The target was a pyridoxal phosphate-dependent enzyme from Staphylococcus with the aminotransferase class I/II fold, possibly represented here by a single domain.

Target sequence: MKVVRKRDDLRSALHTNTKRLREKLKANGIEVLKDSTTHILPVIIGDSQKCKEAAKMLFETFNIYVQAINAPTVKKGTERFRINVTPNHTAEQIDLLVSSIVFVFDQLNIKRSVLVK

Starting binder, a nanobody of 122 residues: DVQLVESGGGLVQAGGSLRLSCAASGFTFSVYAMYWGRQAPGKGREWVSGIRPRTGKTAYASSVKGRFTISRDNAKNTLYLQMNNLKPEDTALYYCARQVQERGSNFLDVYWGQGTQVTVSS

The predicted pose of the binder on its target:
């Protein structure tokens, strides 16, 4: 039987999940834009070709669908993909997504911070 | 029920080798992408390697490329990870994983095994 959640529980879970994803991406040197929507995280690639290749590799390697958003839809140099977070995502799913993105960034030599503390 | 059972972990000296196995049951093994992940003490779980079902194409984390080899035997429903030239930083709990079928998701969903411990002493 399904678990019935109150609205406040769903909002809290959403904020927790979004915070976890944002913090772990930042800890791995991956730029995430500050935005007006807390549950949709724009992950910056910064190059149209690499953005398309990153999305393709996420799908081909991990079966993860992300939408590549390139110029002219966004400003050149700010090409990105967007990640929707939901209250139902688990901490494990978020950690695996971060690992998958790091994997792809490293495979494609997309710039990220090399300093890990 | 999907079941993934890892084996072959142990204690090994740096420079040594281990071969991990993952026995799979409860699904049609040959049509799924399969993965190895690991979790080192104090760290989150990370991907190590993956292998596609039809093309057999492999992918490796930068930290293990050239040292680890993923393979599969569809007749035995078994996934393997050959680990050579092991380093202390390879110490982790190693997990076998199968992808859950889900389209349109921003997130990877997997079935995990229980894990097998690999400890590399210096």
């Amino acid at each position: 039987m399904k678990v019935v959640r109150k609205r406040d529980d769903l909002r809290s879970a959403l904020h927790t999940n979004t915070k976890r994803l944002r913090e772990k991406l930042k800890a791995n040197g991956i730029e995430v834009l500050k935005d007006s929507t807390t549950h949709i995280l724009p992950v910056i690639i910064g190059d149209s070709q690499k953005c398309k290749e990153a999305a393709k590799m996420l799908f081909e390697t991990f079966n993860i669908y992300v939408q590549a958003i390139n110029a002219p839809t966004v400003k050149k140099g700010t090409e990105r993909f967007r990640i929707n977070v939901t209250p139902n995502h688990t901490a494990e799913q978020i950690d695996l997504l971060v690992s998958s993105i790091v994997f792809v960034f490293d495979q494609l030599n997309i710039k990220r911070s090399v300093l890990v503390k | 029920d999907v079941q993934l059972v890892e084996s072959g972990g142990g204690l090994v000296q740096a420079g040594g080798s281990l071969r991990l196995s993952c026995a799979a049951s409860g699904f049609t093994f040959s049509v799924y992408a399969m993965y190895w992940g690991r979790q080192a003490p104090g760290k989150g779980r990370e991907w190590v390697s993956g292998i596609r079902p039809r093309t057999g194409k492999t992918a490796y984390a930068s930290s293990v490329k050239g040292r680890f080899t993923i393979s599969r035997d569809n007749a035995k429903n078994t996934l393997y990870l050959q680990m050579n030239n092991l380093k202390p930083e390879d110490t982790a709990l190693y997990y076998c994983a199968r992808q859950v079928q889900e389209r349109g998701s921003n997130f990877l969903d997997v079935y995990w095994g229980q894990g097998t411990q690999v400890t590399v002493s210096s």

The site was largely helical. Target Phe62, Leu96, Leu97 and Phe103 offered nonpolar surface, while a loop from Asn63 to Tyr65 offered hydrogen-bonding groups. The nanobody engaged it mainly through its CDR3 loop and framework. Numbering is sequential along each chain and follows no antibody scheme.

All structures and outcomes here were computed, and experiments might show otherwise. Each mutant was made from, and compared with, the best design so far, called the incumbent.

## Mutant 1: E102P+D109W

In the calculations, E102P+D109W appeared to compromise binding. In CDR3, Glu102 had only grazed target Asn63, while Asp109 had hydrogen-bonded to target Gln93. The mutant could not be placed reliably. Tryptophan may have been too bulky for that polar contact, but the two mutations were not separated.

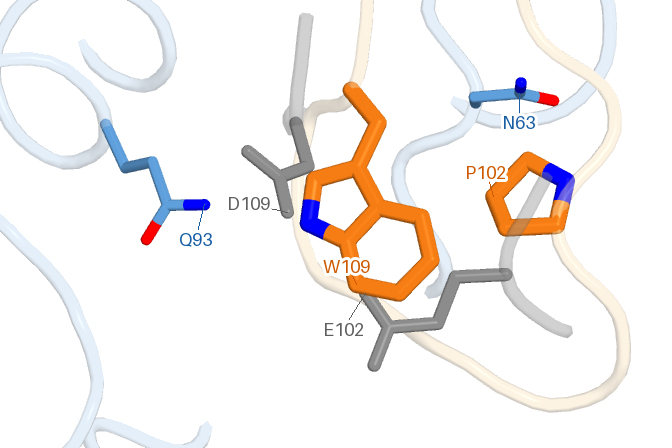
D109W and E102P near target Asn63 and Gln93, with old side chains in gray, new ones in orange and target residues in blue. Each close-up shows one of several predicted models, with close polar atoms joined by dashes; a bond that most other predictions lack is treated as absent in the text.

## Mutant 2: Q99L+F107V

Taken as a pair, Q99L+F107V was predicted to disfavor binding. In CDR3, Gln99 had hydrogen-bonded to the backbone of target Phe62, and Phe107 had nestled against target Ile83, His89, Gln93, Ile94 and Leu97. No dependable complex emerged. Leucine's side chain cannot hydrogen-bond and valine covers less surface than phenylalanine, so either could have been responsible.

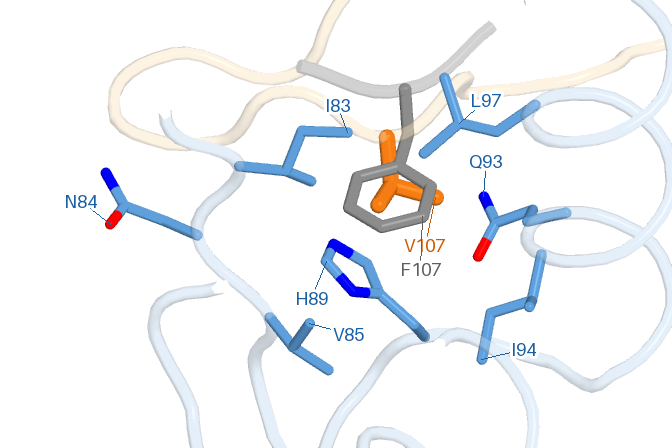
F107V among target Ile83, His89, Gln93, Ile94 and Leu97.

## Mutant 3: N106S

When the binder carried N106S, its predicted affinity held steady. Asn106 in CDR3 had hydrogen-bonded to the target backbone at Tyr65 and Asn84, whereas serine merely brushed target Ile64 and Tyr65. Those bonds apparently gave little net benefit, perhaps because water could replace them. The mutation was not kept.

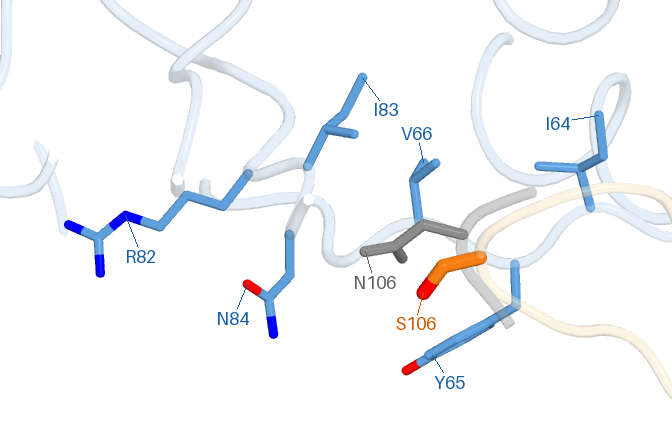
N106S beside target Ile64, Tyr65 and Asn84.

## Mutant 4: R52Y+L108D

The R52Y+L108D substitutions reduced modelled affinity. Arg52 in CDR2 had lightly touched target Glu60 and Thr61, and Leu108 in CDR3 had rested against target Phe62 and Ile64. The mutant's binding geometry was uncertain. A carboxylate would be costly to bury against those nonpolar residues, although the tyrosine may also have contributed.

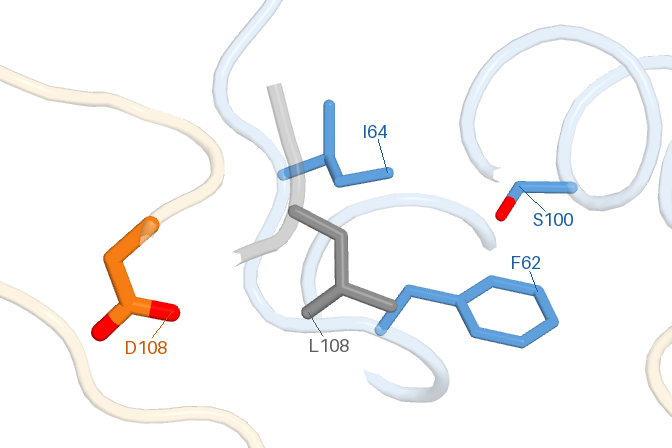
L108D laid onto the earlier design's pose, with target Phe62, Ile64 and Ser100.

## Mutant 5: G104P+N106R

Versus the incumbent, G104P+N106R was predicted to be the stronger binder, and it became the new incumbent. In CDR3, Gly104 had scarcely reached target Tyr65, whereas proline packed against target Phe59. Arg106 gave up the asparagine's bonds to the target backbone and made only light contact.

Elsewhere, binder Gln99 gained a hydrogen bond to target Asn63, and the backbone of binder Ser105 paired with that residue's backbone. Framework Arg45 lost its salt bridge to target Glu92. Proline may have both stiffened the loop and supplied a nonpolar face for the aromatic ring, but the gain belonged to the pair.

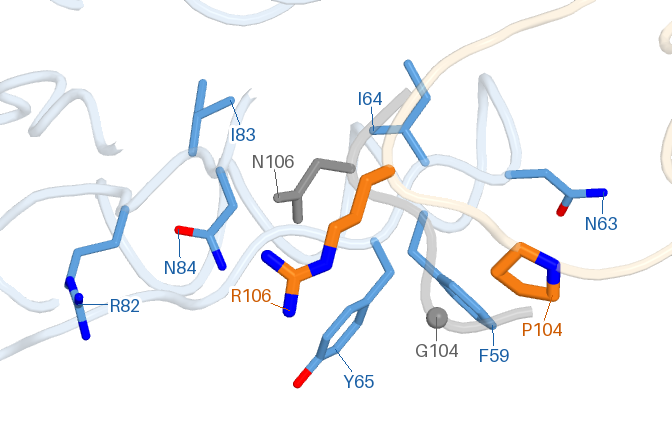
G104P and N106R with target Phe59, Asn63, Tyr65 and Asn84.

## Mutant 6: R52H

According to the model, R52H appeared to weaken binding. In the incumbent, Arg52 hydrogen-bonded to the backbone of target Glu60, which histidine hardly touched. The shorter side chain probably lacked the reach, and the return of the salt bridge between binder Arg45 and target Glu92 did not compensate.

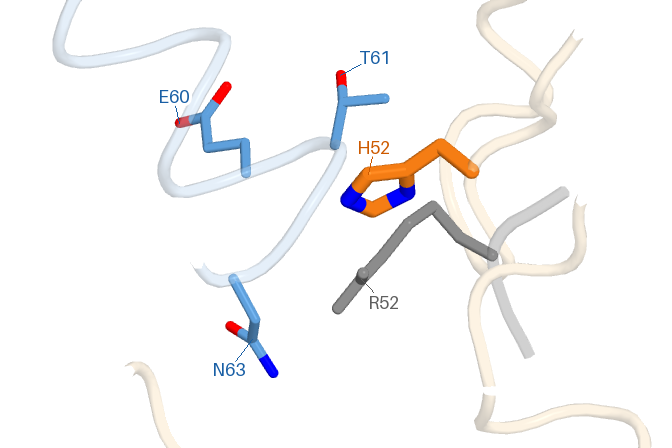
R52H near target Glu60, Thr61 and Asn63.

## Mutant 7: R106Q

Taken on its own, R106Q was computed to be binding-neutral. Unlike the loosely engaged arginine, glutamine lay against target Ile83 and Asn84 and hydrogen-bonded to the latter's backbone. Other gains included the salt bridge from binder Arg45 to target Glu92, while binder Gln99 lost its bond to target Asn63. The added contacts brought no evident advantage, and Arg106 stayed.

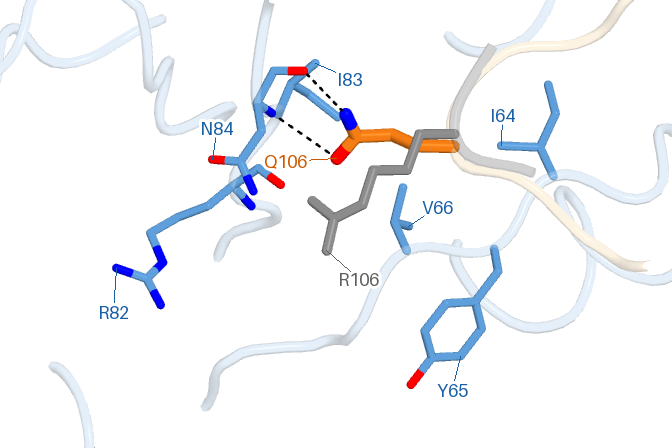
R106Q beside target Tyr65, Ile83 and Asn84.

## Mutant 8: Q101R+L108F

With Q101R+L108F, the binder's expected affinity stayed about level. CDR3 position 101 only skimmed target Asn63 with either side chain. Binder Phe108 preserved leucine's packing against target Phe62 and Ile64, though not Leu96, suggesting that this patch could accept a larger hydrophobic group. Neither mutation was retained.

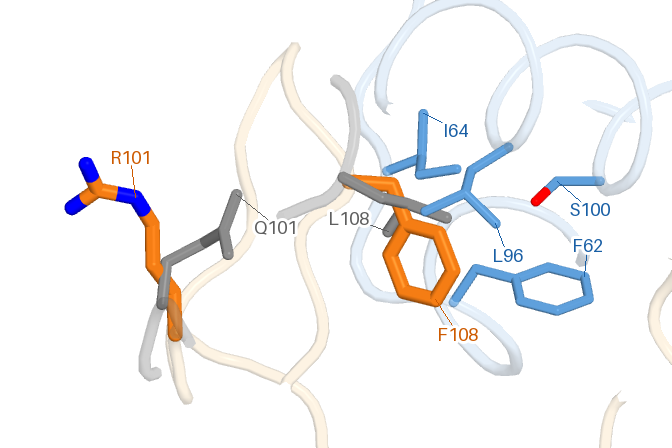
L108F and Q101R with target Phe62, Ile64 and Leu96.

## Mutant 9: R52H+P104M

The R52H+P104M substitutions greatly reduced predicted affinity. They replaced the arginine bonded to target Glu60 and the proline resting on target Phe59, and no reliable pose resulted. Since R52H alone had done less damage, methionine probably added to the loss, perhaps by loosening CDR3.

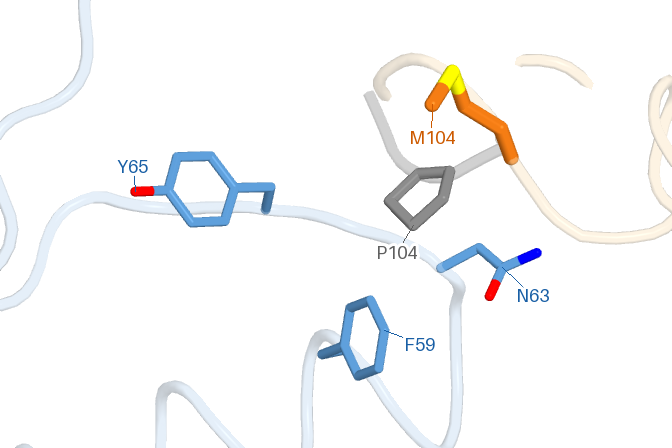
P104M laid onto the earlier design's pose, with target Phe59, Asn63 and Tyr65.

## Mutant 10: D109S

Against the incumbent, D109S was modelled as the stronger binder and was carried forward. By this stage binder Asp109 made only faint contact with target Gln93, and serine restored a hydrogen bond. Framework Trp47 also gained packing against target Phe103. A small, neutral hydroxyl may have suited the position because it sheds water more readily than a carboxylate.

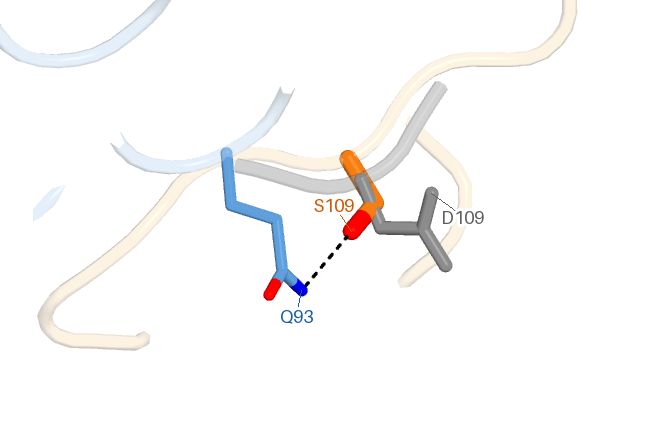
D109S beside target Gln93.

## Mutant 11: P104Y

In the predictions, P104Y appeared to compromise binding severely. Binder Pro104 had sat against target Phe59 and Asn63, but tyrosine found no consistent partner, and binder Arg52 lost its packing against target Glu60. This single mutation supported the inference that proline's compact shape or backbone restraint mattered more than added bulk.

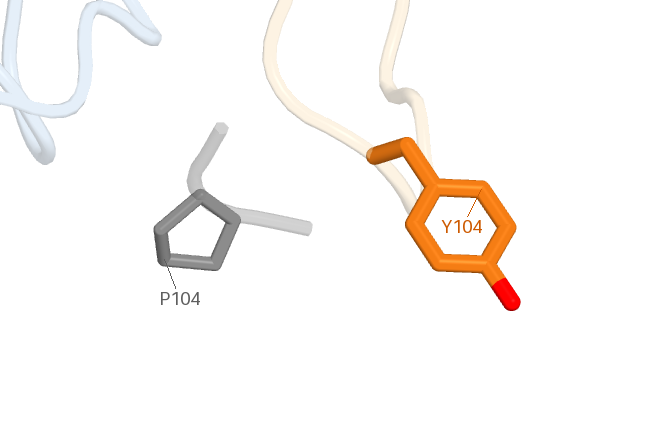
P104Y with the old binder laid onto the new pose, where no target residue was close enough to draw.

## Mutant 12: R103Y+L108V

Taken together, R103Y+L108V was predicted to disfavor binding. In CDR3, Tyr103 made a backbone hydrogen bond to target Asn63, which arginine had only brushed. Binder Val108 kept contact with target Ile64 but exchanged Phe62 for Leu96, and a backbone bond to target Ser99 passed from binder Arg45 to Trp47. Valine's shorter reach may have outweighed the new bond, though neither mutation was tested alone.

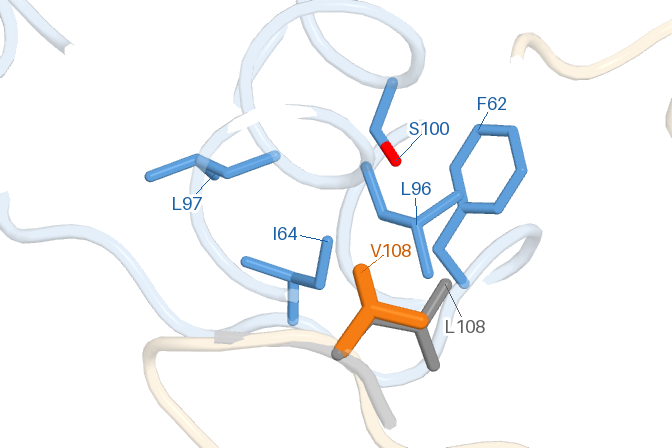
L108V among target Phe62, Ile64 and Leu96.

## Mutant 13: R52A+R106G

When the binder carried R52A+R106G, its computed affinity fell sharply. The incumbent's Arg52 had packed against target Glu60 and formed a salt bridge with it, while its Arg106 had made only glancing contacts. The mutant had no trustworthy placement. Loss of the charge pair, extra CDR3 flexibility from glycine, or both could explain the fall.

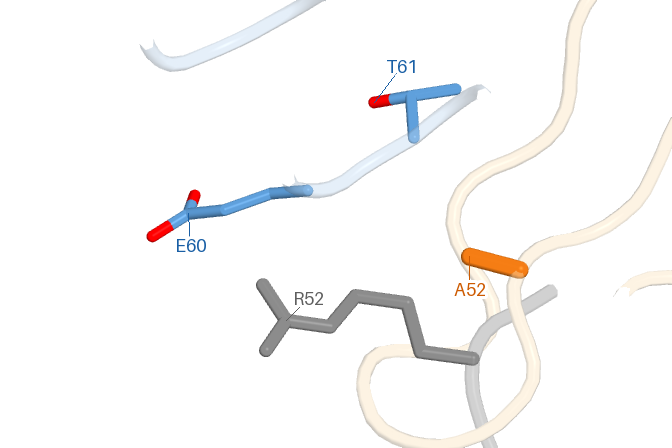
R52A near target Glu60 and Thr61.

## Mutant 14: S109L+V110Q

The S109L+V110Q substitutions strongly reduced modelled affinity. In CDR3, Ser109 had hydrogen-bonded to target Gln93, and Val110 had leaned on target Leu96. The new contacts could not be established. Plausibly the chemistry was mismatched, with a nonpolar group offered to the target's amide and an amide to its leucine.

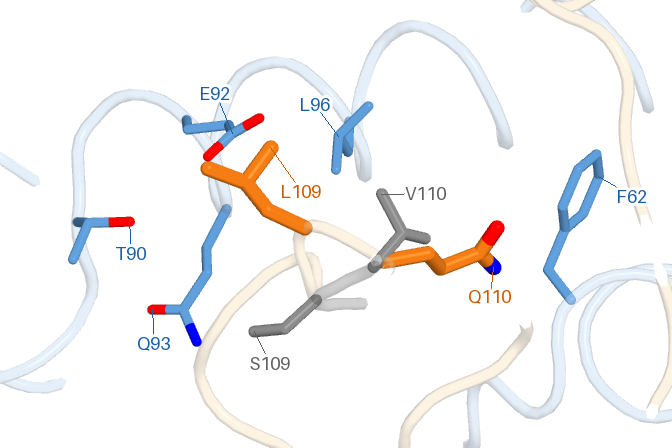
S109L and V110Q laid onto the earlier design's pose, with target Glu92, Gln93 and Leu96.

## Mutant 15: Q99E+E102P

Versus the incumbent, Q99E+E102P was expected to be the stronger binder, and both mutations were kept. Binder Glu99 retained glutamine's hydrogen bond to target Asn63, though not its packing. Binder Pro102 gave up a backbone bond to the same residue. Framework Lys65 gained a hydrogen bond to target Gln107, while binder Arg52 ceased to pack against target Glu60.

These contacts did not clearly explain the gain, although proline may have helped preorganize CDR3. E102P had also been present in mutant 1, a reminder that an unfavorable pair need not condemn both members.

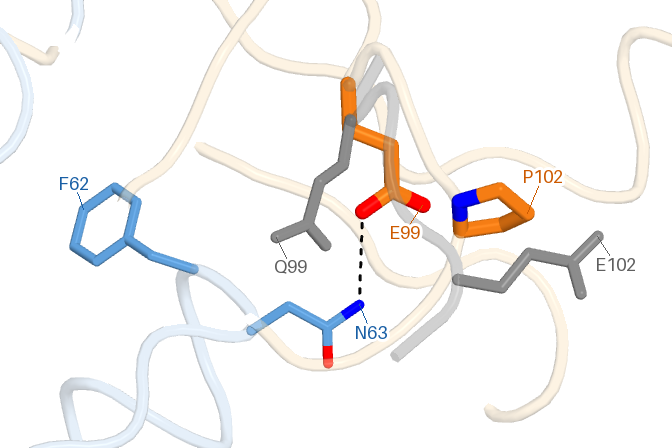
Q99E and E102P beside target Phe62 and Asn63.

## Mutant 16: Y35Q+R52Y

By calculation, Y35Q+R52Y appeared to impair binding greatly. Tyr35 in CDR1 had hydrogen-bonded to the backbone of target Thr61 and packed against Phe62, while binder Arg52 now touched the target only lightly. No convincing complex was found. Glutamine probably could not replace the aromatic packing, but R52Y may have shared the blame.

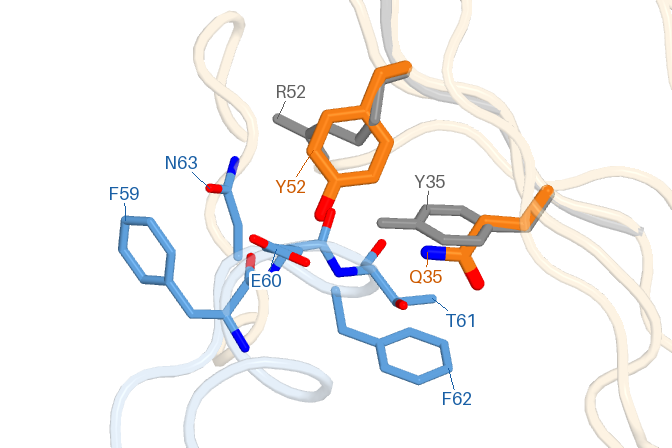
Y35Q and R52Y laid onto the earlier design's pose, with target Glu60, Thr61 and Phe62.

## Mutant 17: F107D+V110L

As a pair, F107D+V110L was predicted to disfavor binding heavily. Binder Phe107 had lain among target His89, Gln93, Ile94 and Leu97, and binder Val110 against target Leu96. The mutant's pose was unresolved. Putting a charge in place of the well-packed ring seemed a likelier cause than the conservative change to leucine, though neither was isolated.

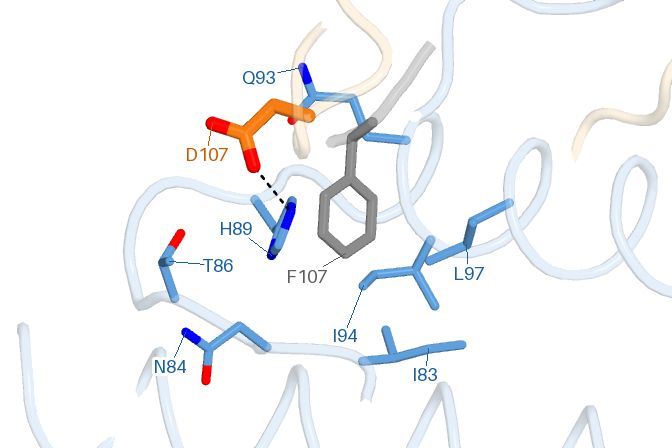
F107D among target His89, Gln93, Ile94 and Leu97.

## Mutant 18: A59S+S109V

With A59S+S109V, the binder's predicted affinity dropped steeply. Ala59 in CDR2 had fitted against target Thr61 and Phe103, which serine only grazed. Binder Val109 still touched target Gln93 but lacked the hydrogen bond, and binder Lys65 lost its bond to target Gln107. Either added polarity at position 59 or lost polarity at 109 may have been costly.

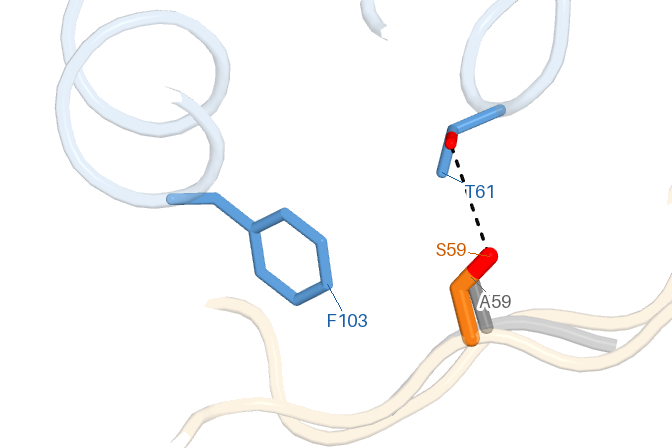
A59S beside target Thr61 and Phe103.

## The final design

The best design was mutant 15, which carried Q99E+E102P+G104P+N106R+D109S, all in CDR3. It was predicted to bind far better than the starting nanobody, and its interface was modelled with confidence.

Final sequence: DVQLVESGGGLVQAGGSLRLSCAASGFTFSVYAMYWGRQAPGKGREWVSGIRPRTGKTAYASSVKGRFTISRDNAKNTLYLQMNNLKPEDTALYYCAREVQPRPSRFLSVYWGQGTQVTVSS

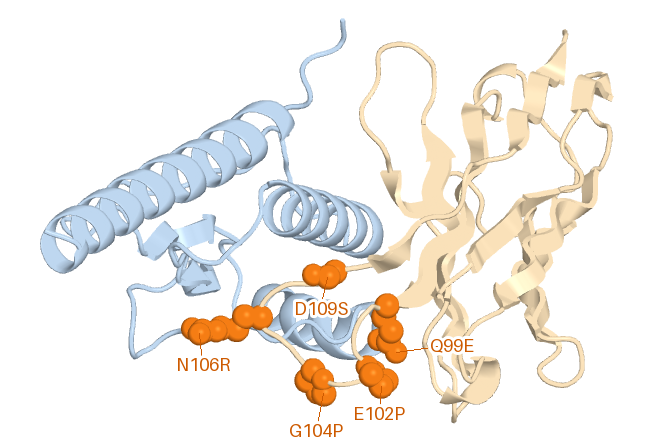
The whole final complex, with the target in pale blue, the binder in pale orange and side chains that differ from the start as orange spheres.

## What the target favored

The predictions favored a nonpolar core, with binder Phe107 against target Ile94 and Leu97, leucine or phenylalanine at 108 against target Phe62 and Ile64, Val110 against target Leu96, and Ala59 against target Phe103. Binder Tyr35, Trp47 and Trp112 added aromatic packing and hydrogen bonds, although the tryptophans were never varied.

Around that core, they favored proline at binder position 104 beside target Phe59, a small hydrogen-bonding side chain at 109 for target Gln93, a polar partner at 99 for target Asn63, and arginine at 52 near target Glu60. Binder Ser105 held the target loop through backbone bonds, while position 106 accepted several polar residues.

The clearest changes to avoid were tyrosine at 104 and histidine at 52. Paired mutations also argued, less directly, against charged or smaller side chains at 107 and 108, hydrophobic ones at 109, and loss of the ring at 35.